The starting design is a nanobody directed at MSS4, a guanine nucleotide exchange factor from Pancrustacea, and it has no reliably modelled position on that target. All structures and effects described here come from prediction rather than measurement, and real binding may differ.

Target: MPDCSENYENEISEGHNVRSIKCKFCNSIILKPSVASFTTVQFQLPLMKQTGGTNHPETEELSLFWMVTDMLMFENVGFSNTVGNNKYLTCADCEAGPIGYYDLSSKKSYVALSRVKHC

Starting nanobody: QVQLVESGGGLVQPGGSLRLSCAASGFTFSRFATAWFRQAPGKEREGVSWLKRGGGSTTYVDSVKDRFTISRHNANNTVYLQMNMLKPEDTAIYYCAAQLGSINIEDPELYFYWGQGTQVTVSS

Residues are numbered sequentially along each chain, not by an antibody scheme. Mutations are always in the nanobody, and each design is built on and compared with the parent, the best design up to that point.

R53N replaces a long, positive CDR2 side chain with a short, neutral one. With the parent unplaced, R53 has no known partner. Predicted affinity decreases. The mutant has no dependable placement either, so contacts cannot explain the difference.

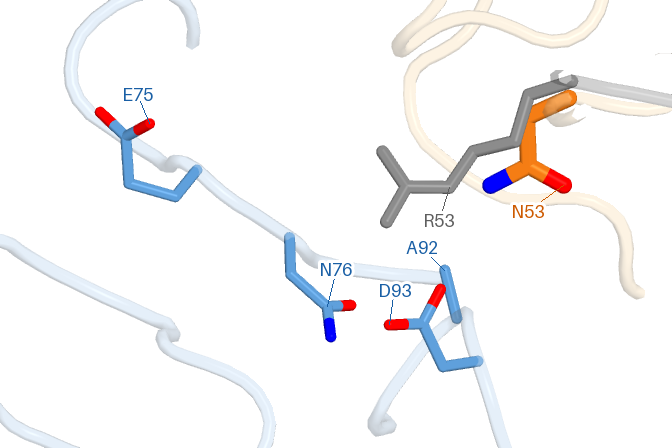
R53N near target E75, N76, A92 and D93, with the old side chain in gray, the new one in orange and target residues in blue, as in the other close-ups. Dashes in these pictures mark polar contacts in a single prediction; some don't hold up in repeat predictions, and the text doesn't count them.

T34M/L100P/I103L changes one CDR1 and two CDR3 residues, none with an assignable contact. The calculation favors this design, which becomes the parent. The nanobody now settles into place, with P100 against the target's M71, V77 and F79, L103 against its F79, and M34 making no consistent contact. Proline may stiffen CDR3 while covering this hydrophobic patch, though the three effects cannot be separated.

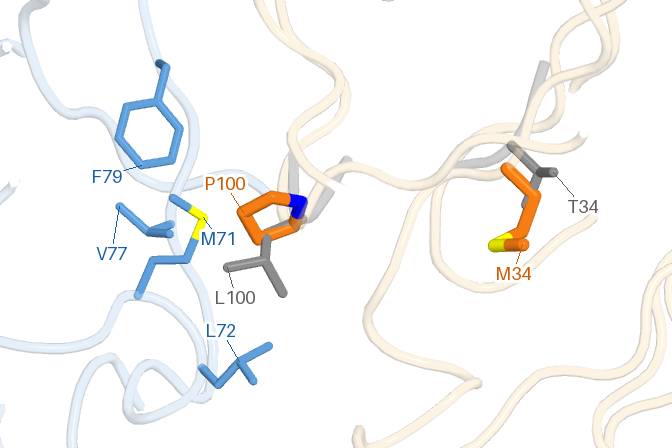
L100P and T34M, with target M71, L72, V77 and F79.

D107T removes a negative charge from a CDR3 residue that grazes the target's N81. Predicted affinity is essentially unchanged, and the parent stays. Threonine brushes N81 just as lightly, while the nanobody's R31 loses a hydrogen bond to the target backbone. The charge at 107 appears dispensable.

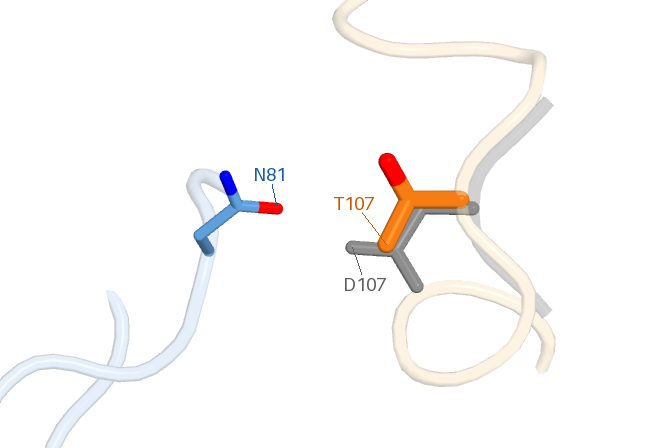
D107T beside target N81.

R31Y alters the CDR1 arginine that lies against the target's E75 and hydrogen-bonds to its backbone. The mutant is a poorer predicted binder and loses its defined placement. Tyrosine probably cannot replace a flexible, positive side chain next to an acidic residue.

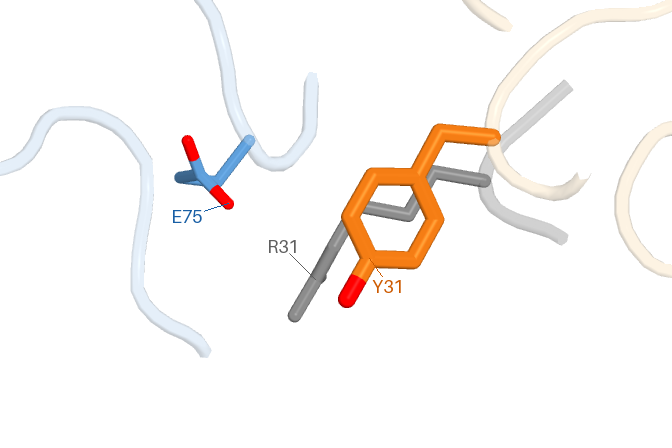
R31Y beside target E75.

F27S/D107S/Y113L shrinks three side chains. F27 in CDR1 skims the target's L72, Y113 in CDR3 rests on it, and D107 grazes the target's N81. This design scores below the parent, with no clear docking position. Removing two aromatic rings around L72 is a plausible cause, although no mutation is isolated.

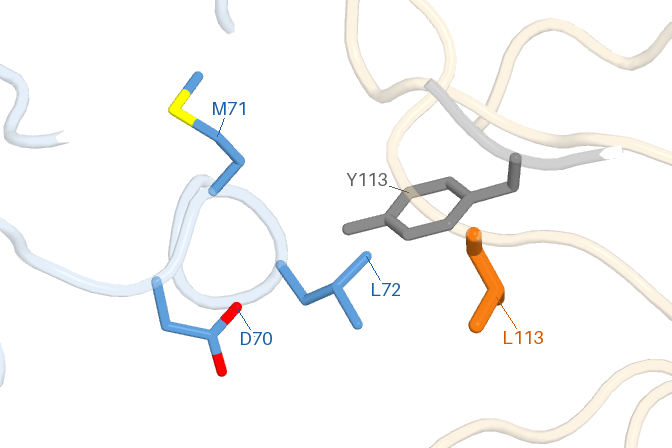
Y113L with target D70, M71 and L72.

F32I/N104Y/D107Q changes a CDR1 ring that leans on the target's L72, along with two CDR3 residues. N104 lightly meets target F79, S80 and N81, and D107 just reaches N81. The combination is expected to reduce affinity, and the complex becomes uncertain. Less cover for L72 or extra bulk near N81 could be responsible.

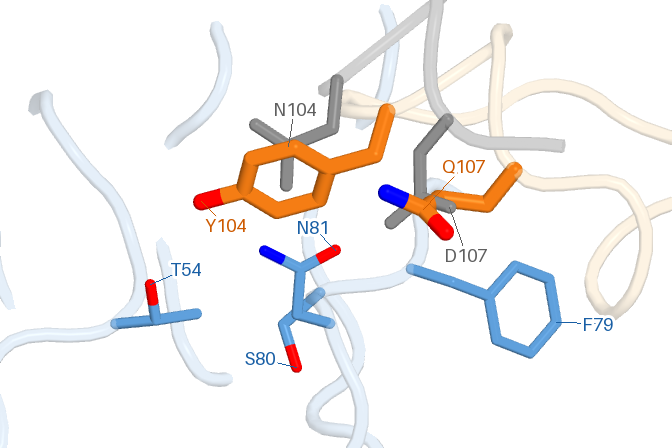
N104Y and D107Q with target F79, S80 and N81.

F112L trims a CDR3 ring that sits against the target's M71, F79 and Y102. Predicted affinity falls, and the nanobody no longer has a definite position. Leucine is still hydrophobic, so this patch seems to need the broad, flat surface of phenylalanine.

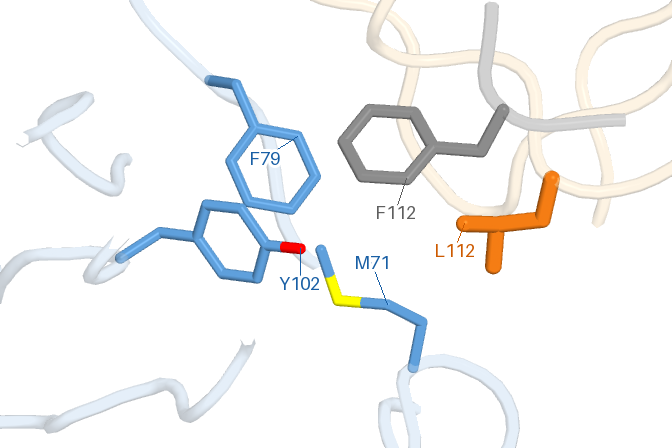
F112L with target M71, F79 and Y102.

G101A adds a methyl group where the CDR3 backbone hydrogen-bonds to the backbone of the target's V77. The calculation disfavors it and yields no trustworthy arrangement. The loop may run too close to the target to fit a side chain, or may need a conformation that only glycine adopts easily.

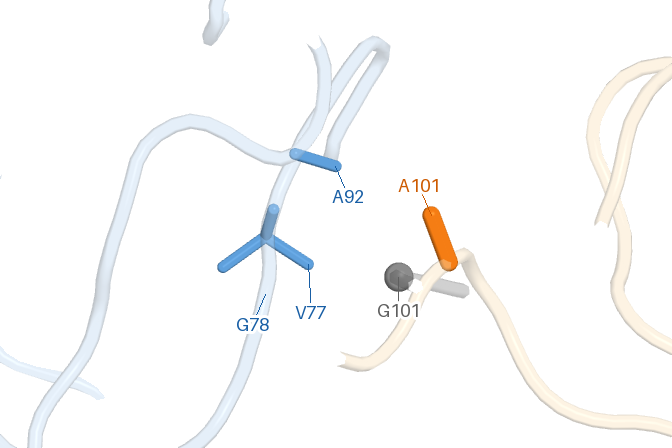
G101A with target V77, G78 and A92.

In K52R/L110M/Y113H, the original K52 in CDR2 has no regular partner, L110 in CDR3 lies on the target's F79 and K87, and Y113 lies on its L72. The result is a poorer predicted binder that cannot be placed with confidence. Flexible methionine and polar histidine may both fit these nonpolar contacts less well.

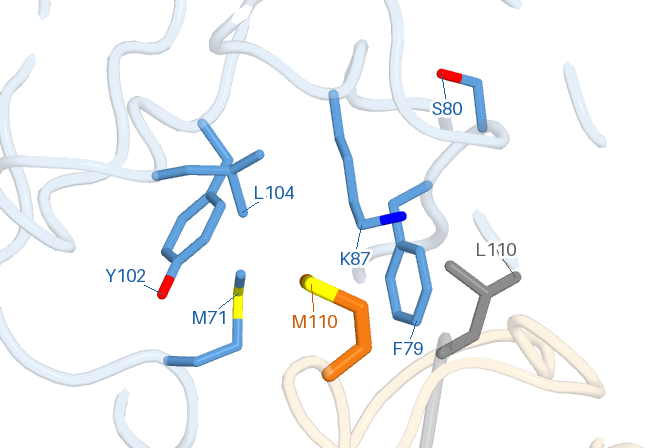
L110M with target F79, S80 and K87.

R53F puts an aromatic ring in place of the arginine, which in this parent rests on the target's A92 and forms a salt bridge with its D93. Predicted affinity decreases and the binding mode becomes unclear. Phenylalanine cannot pair with D93, and neither could the earlier asparagine supply a charge, which suggests that the positive group matters.

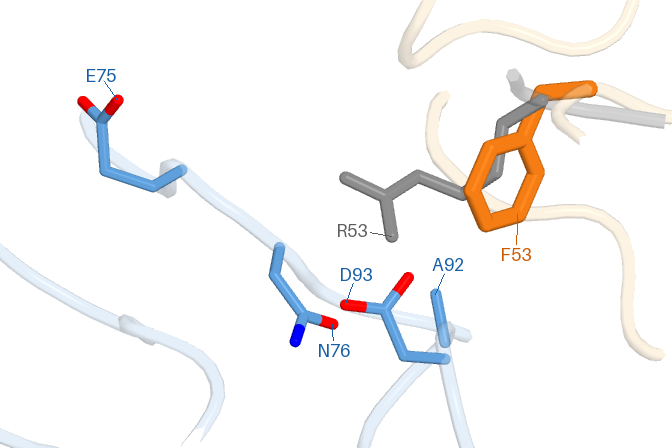
R53F with target A92 and D93.

D107S, now on its own, shortens the aspartate at the edge of the target's N81. It is expected to enhance affinity and is carried forward. S107 hydrogen-bonds to N81, and the nanobody's E109 now lies against the same residue. Since threonine brought no gain, the hydroxyl apparently works best on a small, unbranched side chain. The earlier loss with F27S/D107S/Y113L therefore probably came from the other two mutations.

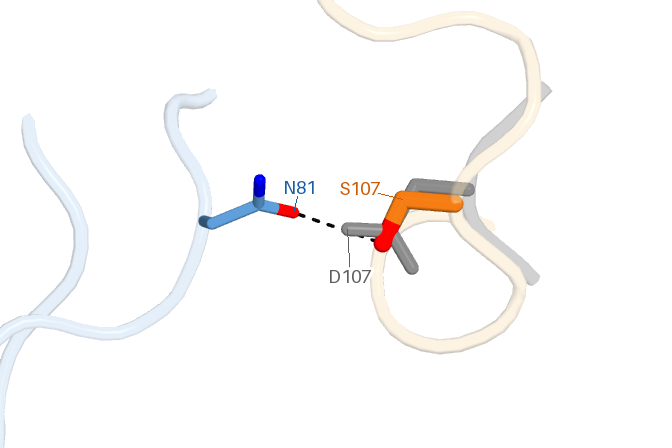
D107S beside target N81.

F32L/R53A/N104H alters the ring on the target's L72, the arginine paired with its D93, and the asparagine skimming its F79, S80 and N81. The design scores far below the parent and has no settled position. Giving up a salt bridge and an aromatic contact together likely accounts for much of this.

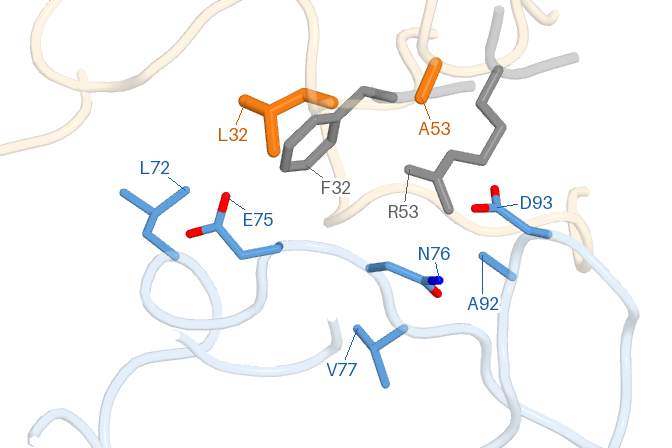
R53A and F32L with target L72, A92 and D93.

F27W/L103F/Y113V enlarges two residues and shrinks a third. F27 brushes the target's L72, Y113 rests on it, and L103 has slight contact with target F79, T90 and E95. Predicted affinity drops sharply, leaving the complex undefined. The larger rings may crowd the interface, or valine may be too short to cover L72.

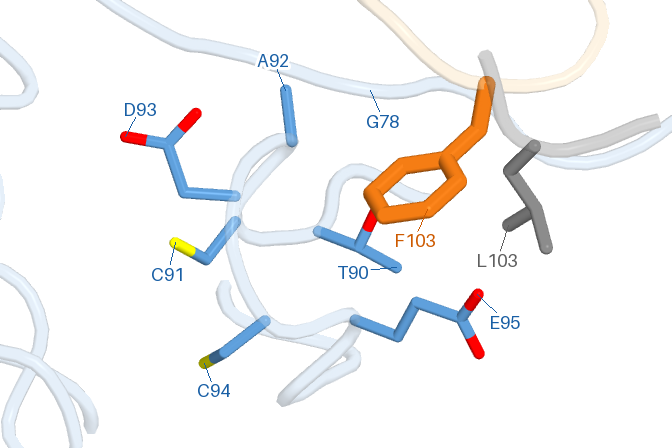
L103F with target T90, A92 and E95.

E106R reverses the charge of a CDR3 residue that has no lasting contact with the target. The calculation strongly disfavors it, and no reliable placement remains. Direct contacts do not explain this, though the glutamate might help hold the loop in shape.

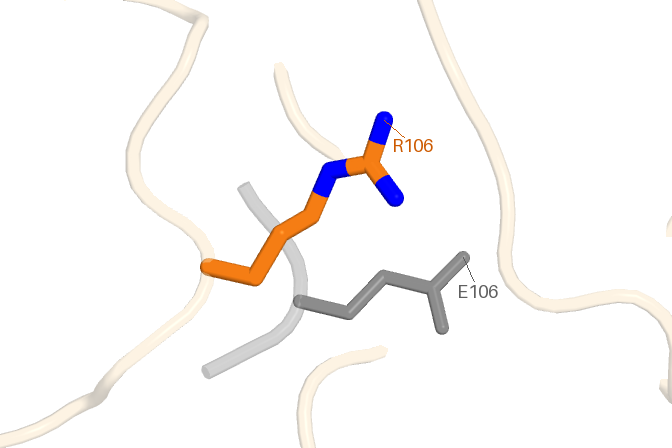
E106R, with no target residue close enough to be drawn.

R53D/N104H/L110F changes the arginine bridging to the target's D93, the asparagine grazing its F79, S80 and N81, and the leucine on its F79 and K87. This is a much poorer predicted binder, without a convincing docked position. An aspartate at 53 would be expected to repel D93, although the other mutations may contribute.

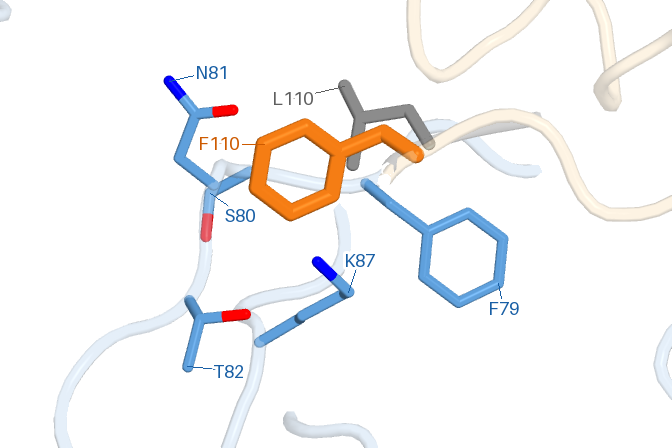
L110F laid onto the parent's pose, with target F79, S80 and K87.

F32W enlarges the CDR1 ring lying on the target's L72. Predicted affinity increases, making this the new parent. W32 keeps that contact, and the design gains even though the backbone hydrogen bond between its G101 and the target's V77 disappears. The wider ring probably covers L72 more fully, consistent with the losses in designs that had isoleucine or leucine here.

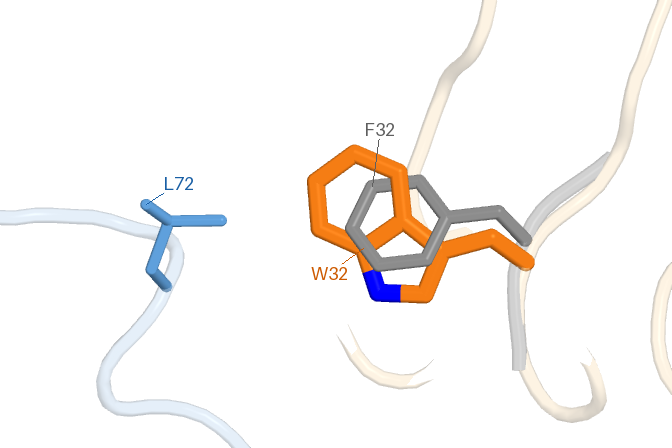
F32W beside target L72.

T58A/P108E/Y113F changes T58 in CDR2 and P108 in CDR3, neither in steady reach of the target, and Y113, which now only skims the target's D70, M71 and L72. The design scores above the parent and replaces it. F113 sits against M71 and L72, and the nanobody's L110 gains contact with target S80, while A58 and E108 have no consistent partners. Dropping the hydroxyl may let the ring settle closer, but indirect effects of the other two mutations remain possible.

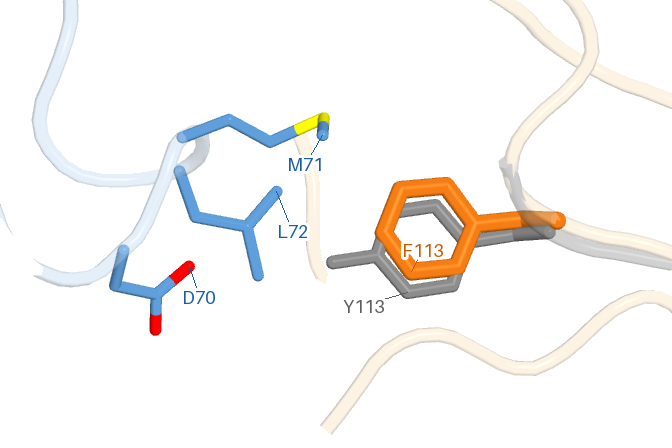
Y113F with target D70, M71 and L72.

P100V/G101Q/F112Y reworks the hydrophobic contacts of CDR3. P100 lies on the target's V77 and F79, G101 lightly meets its V77, G78 and A92, and F112 presses against its M71, F79 and K87. The combination is expected to reduce affinity greatly, and the placement is lost. Glutamine may fit at 101 no better than alanine did, while losing the proline or adding a hydroxyl at 112 could add to the cost.

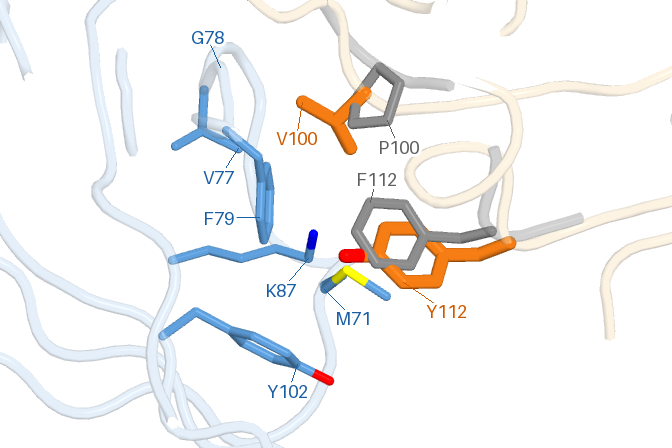
F112Y and P100V with target M71, V77, F79 and K87.

The best design overall is F32W/T34M/T58A/L100P/I103L/D107S/P108E/Y113F. It is a far better predicted binder than the start, although its modelled interface is only moderately certain.

Final nanobody: QVQLVESGGGLVQPGGSLRLSCAASGFTFSRWAMAWFRQAPGKEREGVSWLKRGGGSATYVDSVKDRFTISRHNANNTVYLQMNMLKPEDTAIYYCAAQPGSLNIESEELYFFWGQGTQVTVSS

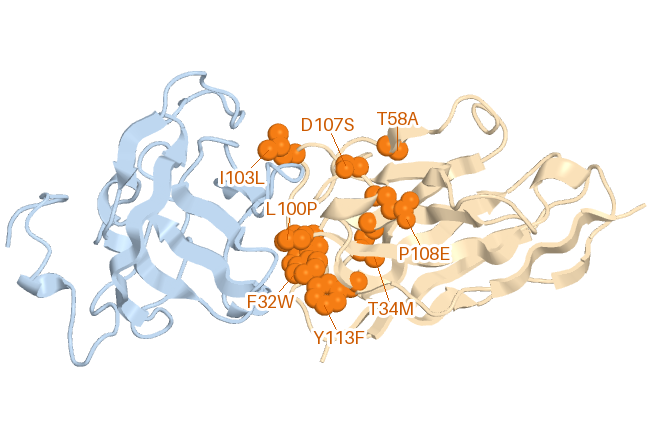
The final complex, with the target in pale blue, the nanobody in pale orange and side chains that differ from the start as orange spheres.

The predictions favor a binder that covers the target's M71, L72, V77 and F79 with closely fitting nonpolar side chains. Nanobody P100, L110 and F112 gather around target F79, with F112 and F113 on M71. The target's L72 is enclosed by W32, F113 and framework V2. Aromatic rings suit 32, 112 and 113, with direct evidence for tryptophan over phenylalanine at 32 and phenylalanine over leucine at 112.

Around this patch, the calculations favor complementary polar groups. Nanobody R31 forms a salt bridge with target E75, and R53 pairs with D93 while hydrogen-bonding to the backbone of A92. A small serine at 107 hydrogen-bonds to target N81, and E109 pairs with target K87 while hydrogen-bonding to T82.

The changes to avoid, by these predictions, are removing the positive charge at 31 or 53, shrinking the aromatic residues over the hydrophobic patch, adding a side chain at G101, and reversing the charge of E106, even though it makes no steady contact with the target.